# Nanobody variants against formylmethanofuran dehydrogenase subunit C

The site posed a problem of mixed chemistry: a binder had to cover hydrophobic side chains on β-strands while accommodating the charged and polar loops around them. The target was subunit C of molybdenum-containing formylmethanofuran dehydrogenase 1 from Methanosarcinaceae, and the binder was a 120-residue nanobody. All structures and binding effects described here were computed by a prediction model, and none was measured at the bench.

Target sequence: MGFGQFLTEPEFKLIIVTHRDVFQNTAQENSRFGEQYAERSSVIRLDKDDMKKMGVKAGDLVVAKNASGRVVLKAESSTLEQSHPGTAFMINGPWANALVAADTGGTGVPAFKNIEVMLSRSKGEKVTSLAELI

Starting nanobody: EVQLVESGGGVVQPGGSLRLSCAASGFTLDDYFMSWVRQAPGKGPEWVSSILAKIGLILYADSVKGRFTISRDNSKNTLYLQMNSLRPEDTALYYCAKEVLLFNLEPGYSSQGTLVTVSS

Computed backbone of the complex, before any changes:
């Protein structure tokens, strides 16, 4: 068994595009709003062909990191009909914000809209908790 | 204040063309993920097309691919949807949305939108 090569997970460069959470006016979600928000906000939606290249299945845990931070996310496949290799989607929130520089880069444009990261499969880590992201 | 104002809808025969406009104010359009969404009578919202111009990302729903073109004019801070080869199935209320990708939007999102009717 090639021990070292499986301990050094390949890294893939991606751009994360953030978007708004869906506002749902349902009584069903009232009692669990915070929990469902955390579940949706800690998901990264990947292009299906990118998932194949990375060896990532839906439900797998992945590490996203850049100079600003590091976060463990749950991977899911994209719901878009059109493929978008090299681009992933996340809901605006604390998980995406962990990868964003502290300022806007001097342009007034929030940096979280197009976040450059290196993505790799997680080695037994859990999704980063909200408490760790404060 | 962020505002999006849609225009350009109307009645057109099958095979016709329309260009929809979405004038944005309160933010720079090219810096944000922007979408066109439509809602046909009696149906839920359907995502149509998206653009994030700064990174060259342009996406279309399969149902409109090859017939619709999303674009923008940064000098007018305006998003466009050129709709060609229109079909009766394209009849819907069309609206633009900032930073929205979800197919399950609330009714009345982005004010009233602009109505497109393709009559056979």
């Amino acid at each position: 068994m090639g021990f070292g090569q499986f301990l050094t997970e390949p890294e893939f460069k991606l751009i994360i595009v953030t978007h708004r959470d869906v506002f749902q006016n349902t009584a069903q979600e009232n009692s669990r709003f915070g929990e469902q928000y955390a579940e949706r906000s800690s998901v990264i939606r990947l292009d299906k062909d990118d998932m194949k290249k990375m060896g990532v299945k839906a439900g797998d845990l992945v590490v996203a990191k850049n100079a600003s931070g590091r976060v463990v996310l749950k991977a899911e496949s994209s719901t878009l009909e059109q493929s978008h290799p090299g681009t992933a989607f996340m809901i605006n929130g604390p998980w995406a914000n962990a990868l964003v520089a502290a300022d806007t880069g001097g342009t007034g444009v929030p940096a979280f809209k197009n976040i450059e990261v290196m993505l790799s499969r997680s080695k037994g880590e859990k999704v980063t908790s909200l408490a760790e992201l404060i | 204040e962020v505002q999006l104002v849609e225009s350009g809808g109307g009645v057109v025969q099958p095979g016709g063309s329309l260009r929809l406009s979405c004038a944005a104010s309160g933010f720079t359009l090219d810096d944000y993920f922007m979408s066109w969404v439509r809602q046909a009578p009696g149906k839920g919202p359907e995502w149509v097309s998206s653009i994030l111009a700064k990174i060259g990302l342009i996406l279309y729903a399969d149902s409109v691919k090859g017939r619709f073109t999303i674009s923008r004019d940064n000098s007018k801070n305006t998003l466009y949807l050129q709709m060609n080869s229109l079909r009766p199935e394209d009849t819907a209320l069309y609206y633009c949305a900032k930073e929205v990708l979800l197919f399950n939007l609330e009714p009345g999102y982005s004010s009233q939108g602009t109505l497109v009717t393709v009559s056979s």

Numbering ran sequentially along each chain, without an antibody scheme. Each variant was built on the baseline, the best design up to that point, and compared with it.

1. L101D put a carboxylate in the nanobody's third binding loop, CDR3, where Leu101 had rested against target His19, Leu80 and Phe89. The substitution was predicted to boost binding and entered the baseline. Asp101 kept only the His19 contact and lay near the like charge of target Asp21. Binder Leu102 moved from target Val22 to Leu80, binder Phe103 gained target Arg45 and Ser78, and binder Tyr109 lost its hydrogen bond to target Arg20. Better seating of the loop probably outweighed the repulsion.

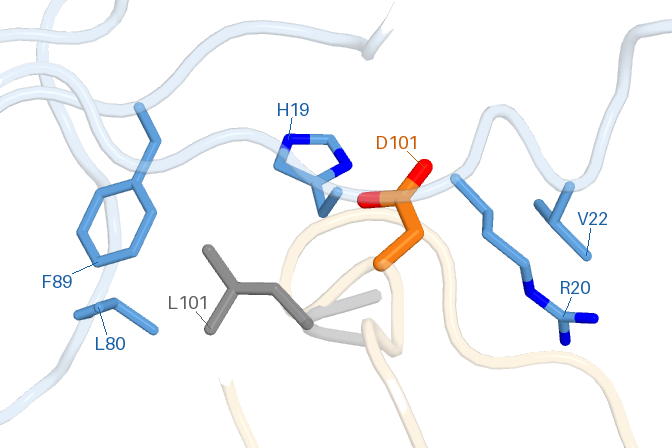
L101D, with the old side chain gray, the new one orange, and target His19, Arg20, Val22, Leu80 and Phe89 blue. Only one of the repeated predictions is pictured each time, with dashes for its possible hydrogen bonds; the text follows the consensus of the predictions, so the two can differ.

2. F103Y added a hydroxyl to the CDR3 ring that lay against target Arg45, Ser78, Leu80 and Phe89. This was predicted to be severely damaging. No reliable binding arrangement emerged, perhaps because the site could not accommodate a longer ring system with a polar tip.

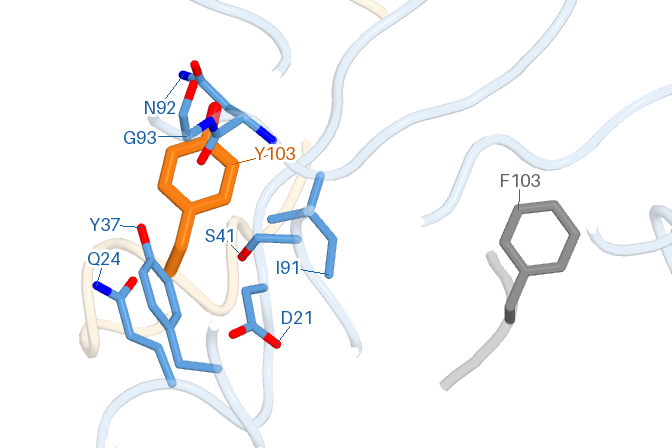
F103Y overlaid on the baseline pose, with target residues including Asp21, Gln24, Tyr37 and Ile91.

3. L59S shortened a side chain at the end of CDR2 that leaned on target Gln82. Predicted binding diminished sharply, and the nanobody could not be placed with confidence. Leucine may have shielded the glutamine's methylene groups, which a small, polar serine would do poorly.

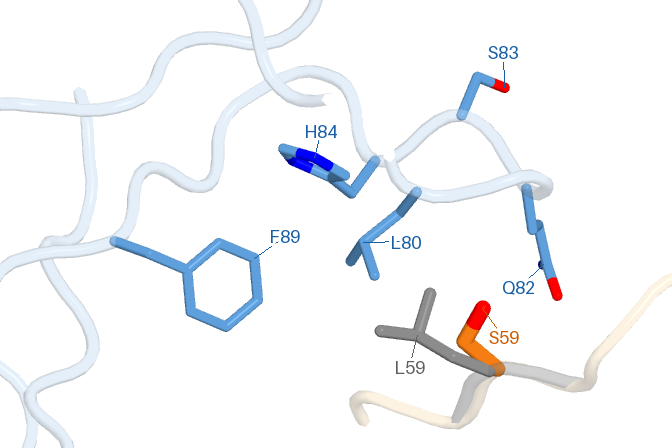
L59S on the baseline pose, beside target Leu80, Gln82, Ser83, His84 and Phe89.

4. L102R replaced the CDR3 leucine touching target Leu80 with a long, positively charged residue. It was predicted to be highly damaging. The complex became uncertain, plausibly reflecting the cost of pressing a bulky, charged group against a hydrophobic surface.

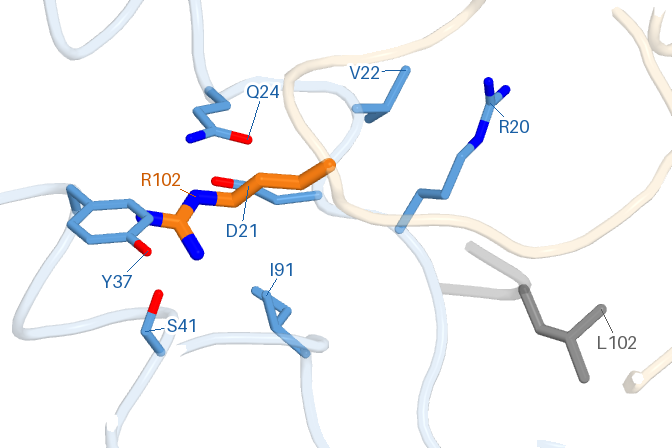
L102R on the baseline pose, with target residues including Arg20, Asp21, Val22 and Tyr37.

5. P107G removed a CDR3 proline that had no persistent contact with the target. The variant was predicted to be advantageous and became the baseline. Glycine made no lasting contact either, but binder Asp101 no longer sat close to target Asp21. Releasing proline's backbone constraint may have let the loop settle more comfortably.

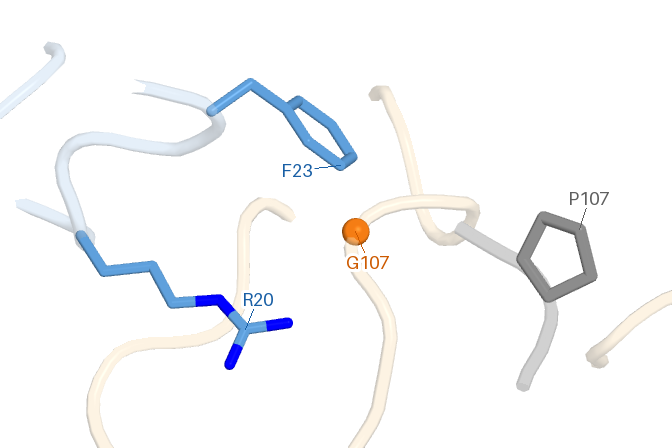
P107G near target Arg20 and Phe23, with the previous binder superimposed on the new pose.

6. E106S took the charge off a CDR3 position with no regular partner on the target. The substitution was predicted to be tolerated, with essentially no change in binding, and was not kept. Ser106 only grazed target Val22, suggesting that little depended on this side chain.

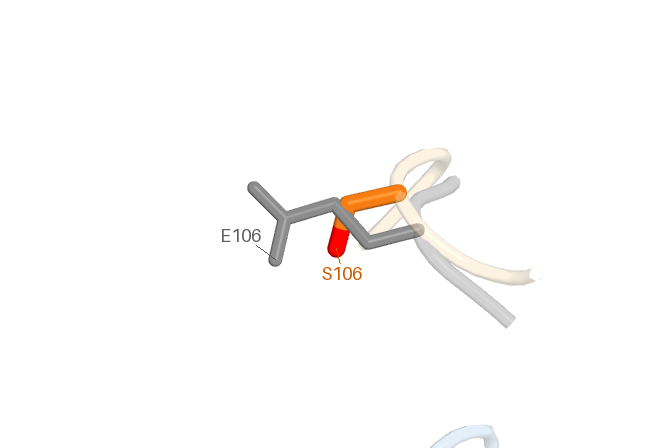
E106S, with no target residue near enough to draw.

7. Y109M exchanged the tyrosine at the end of CDR3, which just brushed target Arg20, for a flexible thioether. This was predicted to diminish binding greatly. Met109 had no consistent target contact, but losing so faint an interaction did not explain the size of the effect.

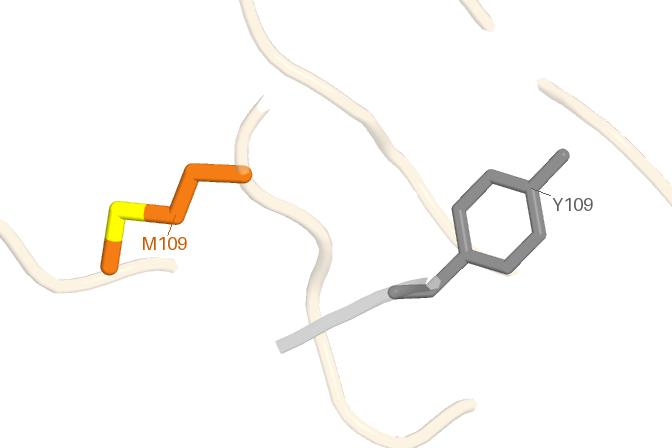
Y109M, with the previous binder superimposed on the new pose and no target residue within drawing range.

8. D30K and L102F together reversed a CDR1 charge that had no stable target contact and enlarged the residue lying on target Leu80. The pair was predicted to be very damaging, leaving no trustworthy model of the complex. This variant alone could not assign the loss to either substitution.

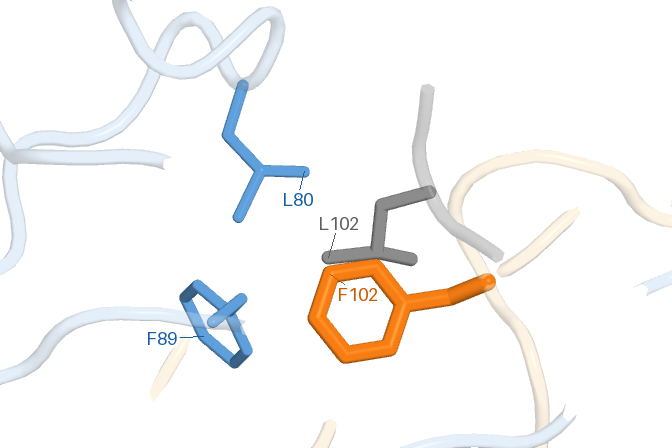
L102F from the paired variant, with target Leu80 and Phe89.

9. F103L substituted a smaller aliphatic group for the ring contacting target Arg45, Ser78, Leu80 and Phe89. Binding was predicted to diminish steeply, and the nanobody found no convincing orientation. Taken with the tyrosine result, this suggested a need for a broad, flat ring without a polar tip.

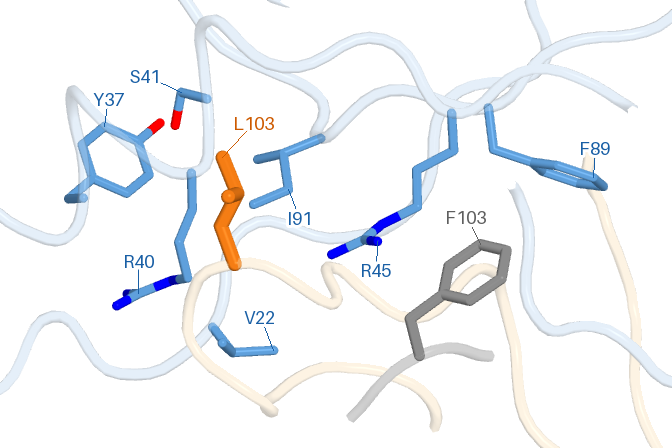
F103L on the baseline pose, with target residues including Tyr37, Arg45, Phe89 and Ile91.

10. L102F, now alone, put an aromatic ring in place of the leucine against target Leu80. It was predicted to be strongly damaging, again without a dependable pose, so it could account for the loss in variant 8 without D30K. Since arginine also fared badly, size and shape probably mattered here beyond hydrophobicity.

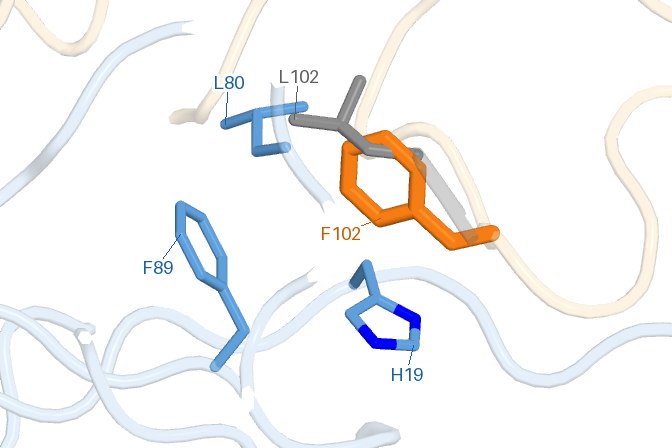
L102F on the baseline pose, next to target His19, Leu80 and Phe89.

11. Y109G deleted the side chain that skimmed target Arg20. The deletion was predicted to be tolerated, leaving binding about level, and the baseline stood. Gly109 had no sustained contact, while binder Glu106 came against target Val22. The tyrosine ring thus seemed dispensable, and the methionine result remained unexplained.

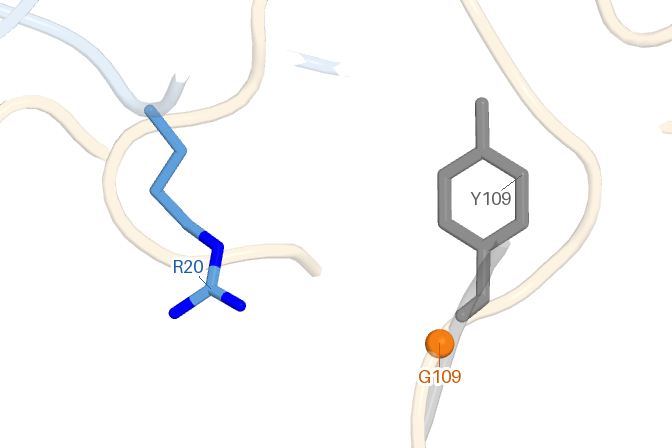
Y109G with target Arg20.

12. L57I moved the branch point of a CDR2 side chain in light contact with target Val17 and Thr87. The exchange was predicted to diminish binding substantially. Ile57 touched the same residues just as lightly, so the contacts offered no explanation, although branching nearer the backbone might have strained the loop.

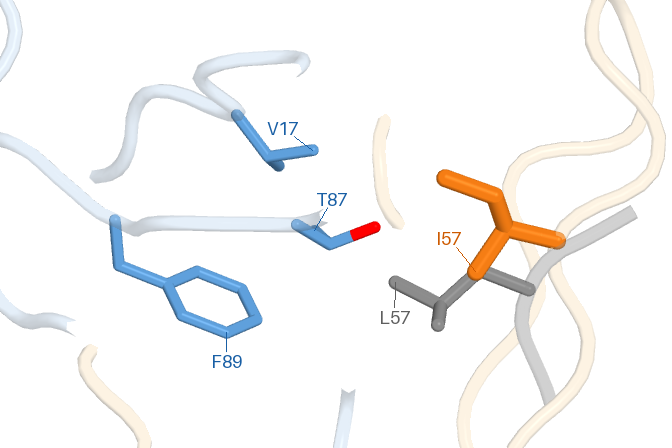
L57I beside target Val17, Thr87 and Phe89.

13. D101S replaced the aspartate resting on target His19 with a shorter, neutral residue. It was predicted to be severely damaging, and no well-defined complex resulted. Leucine and aspartate share a branched outline, so serine may simply have been too small to support the loop against the histidine.

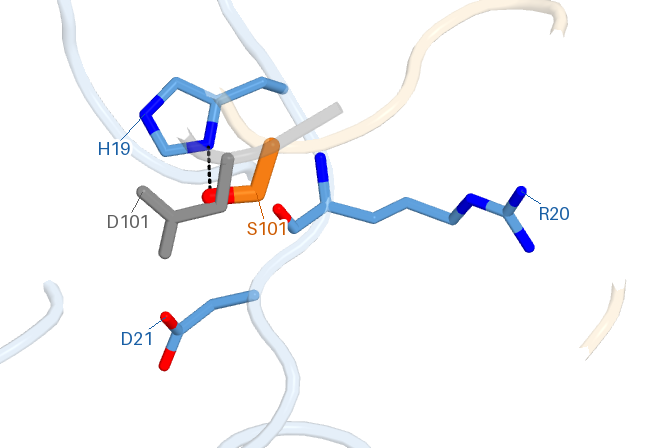
D101S with target His19, Arg20 and Asp21.

14. F33R introduced a charge in CDR1, where phenylalanine covered target Val17 and Phe89. Predicted binding diminished drastically, and the nanobody's placement became unreliable. These nonpolar strand residues presumably offered nothing to compensate for stripping water from a guanidinium group.

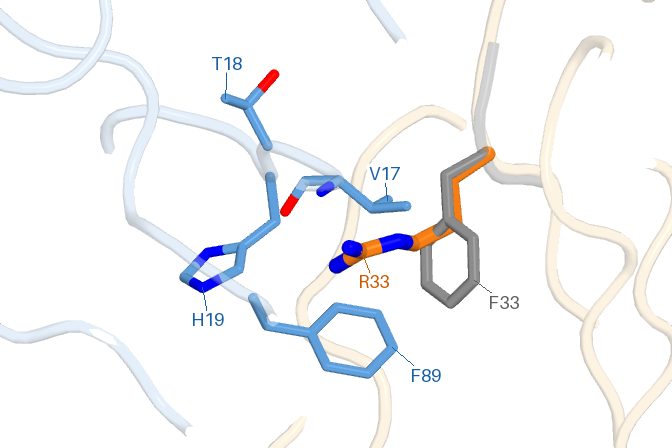
F33R on the baseline pose, with target Val17, Thr18, His19 and Phe89.

15. F33I and G107I installed two isoleucines, one replacing the ring over target Val17 and Phe89, the other a glycine without lasting contacts. Together they were predicted to boost binding, and both joined the baseline. Ile33 retained both partners, while Ile107 found no steady one. Binder Leu57 settled against target Phe89, and binder Asp101 hydrogen-bonded to the backbone of target Val22, though it again approached target Asp21. The surfaces may have fitted more closely, but neither substitution could be credited separately.

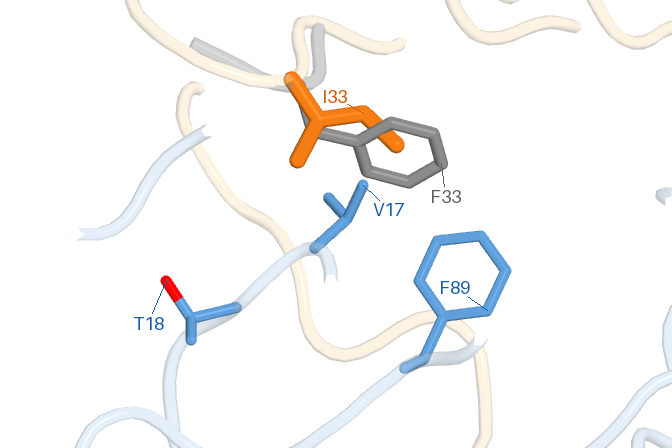
F33I with target Val17, Thr18 and Phe89.

16. I55L and I58N altered two CDR2 isoleucines, the first lying against target Asn114 and the second only glancing target Gln82. The combination was predicted to be highly damaging and gave no credible bound geometry. Both removed β-branching, which may have shaped the loop, but their effects could not be separated.

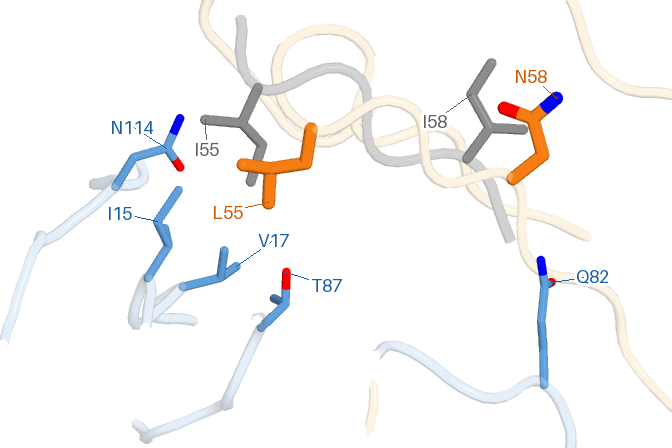
I55L and I58N with target Ile15, Val17, Gln82, Thr87 and Asn114.

17. I33V and K54I trimmed the side chain on target Val17 and Phe89 and replaced a CDR2 lysine that had no persistent target contact. They were predicted to diminish binding heavily, leaving the pose uncertain. Valine may have underfilled the patch, or isoleucine may have disturbed CDR2.

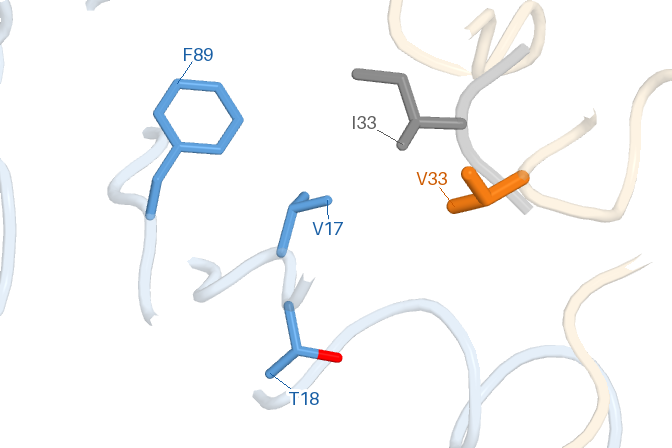
I33V with target Val17, Thr18 and Phe89.

The best design overall was variant 15, which differed from the start by F33I, L101D and P107I. It was predicted to bind far better than the starting nanobody, although confidence in its modelled interface was only moderate.

Final nanobody: EVQLVESGGGVVQPGGSLRLSCAASGFTLDDYIMSWVRQAPGKGPEWVSSILAKIGLILYADSVKGRFTISRDNSKNTLYLQMNSLRPEDTALYYCAKEVDLFNLEIGYSSQGTLVTVSS

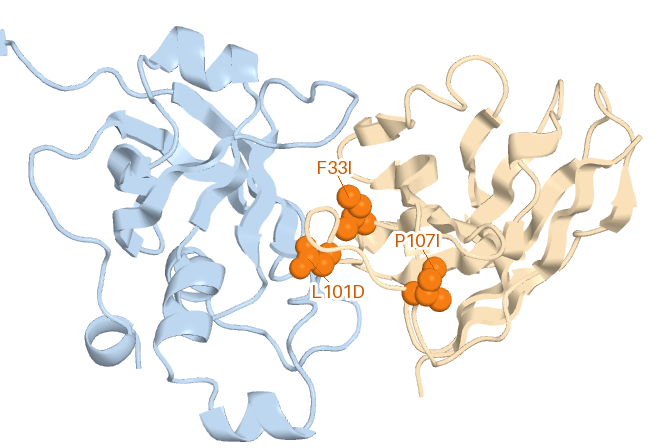
The whole final complex, with the target pale blue, the binder pale orange and side chains differing from the start as orange spheres.

For this target, the predictions favored closely fitted hydrophobic groups over the strands and neighboring loop. Binder Ile33, Leu52 and Leu57 covered the patch formed by target Val17 and Phe89, while binder Leu102 and Phe103 both met target Leu80 and Phe89. Position 33 accepted isoleucine or phenylalanine, whereas 102 preferred leucine and 103 phenylalanine over every alternative tested.

At the polar rim, the predictions favored aspartate at binder position 101, against target His19 and hydrogen-bonded to the backbone of target Val22, and leucine at 59, against target Gln82. Hydrogen bonds involving backbone atoms also tied binder Tyr60, Asp62 and Glu99 to target Gln82, Glu81 and Arg20, respectively, though those positions were never varied. Behind the interface, replacing proline at 107 appeared helpful.

The choices to avoid in the binder, on these predictions, were arginine at 33, bulkier residues at 102, serine at 59 or 101, and methionine at 109. Even substitutions as conservative as L57I and F103Y were strongly disfavored, so the site appeared to demand the shape of a side chain as much as its chemical class.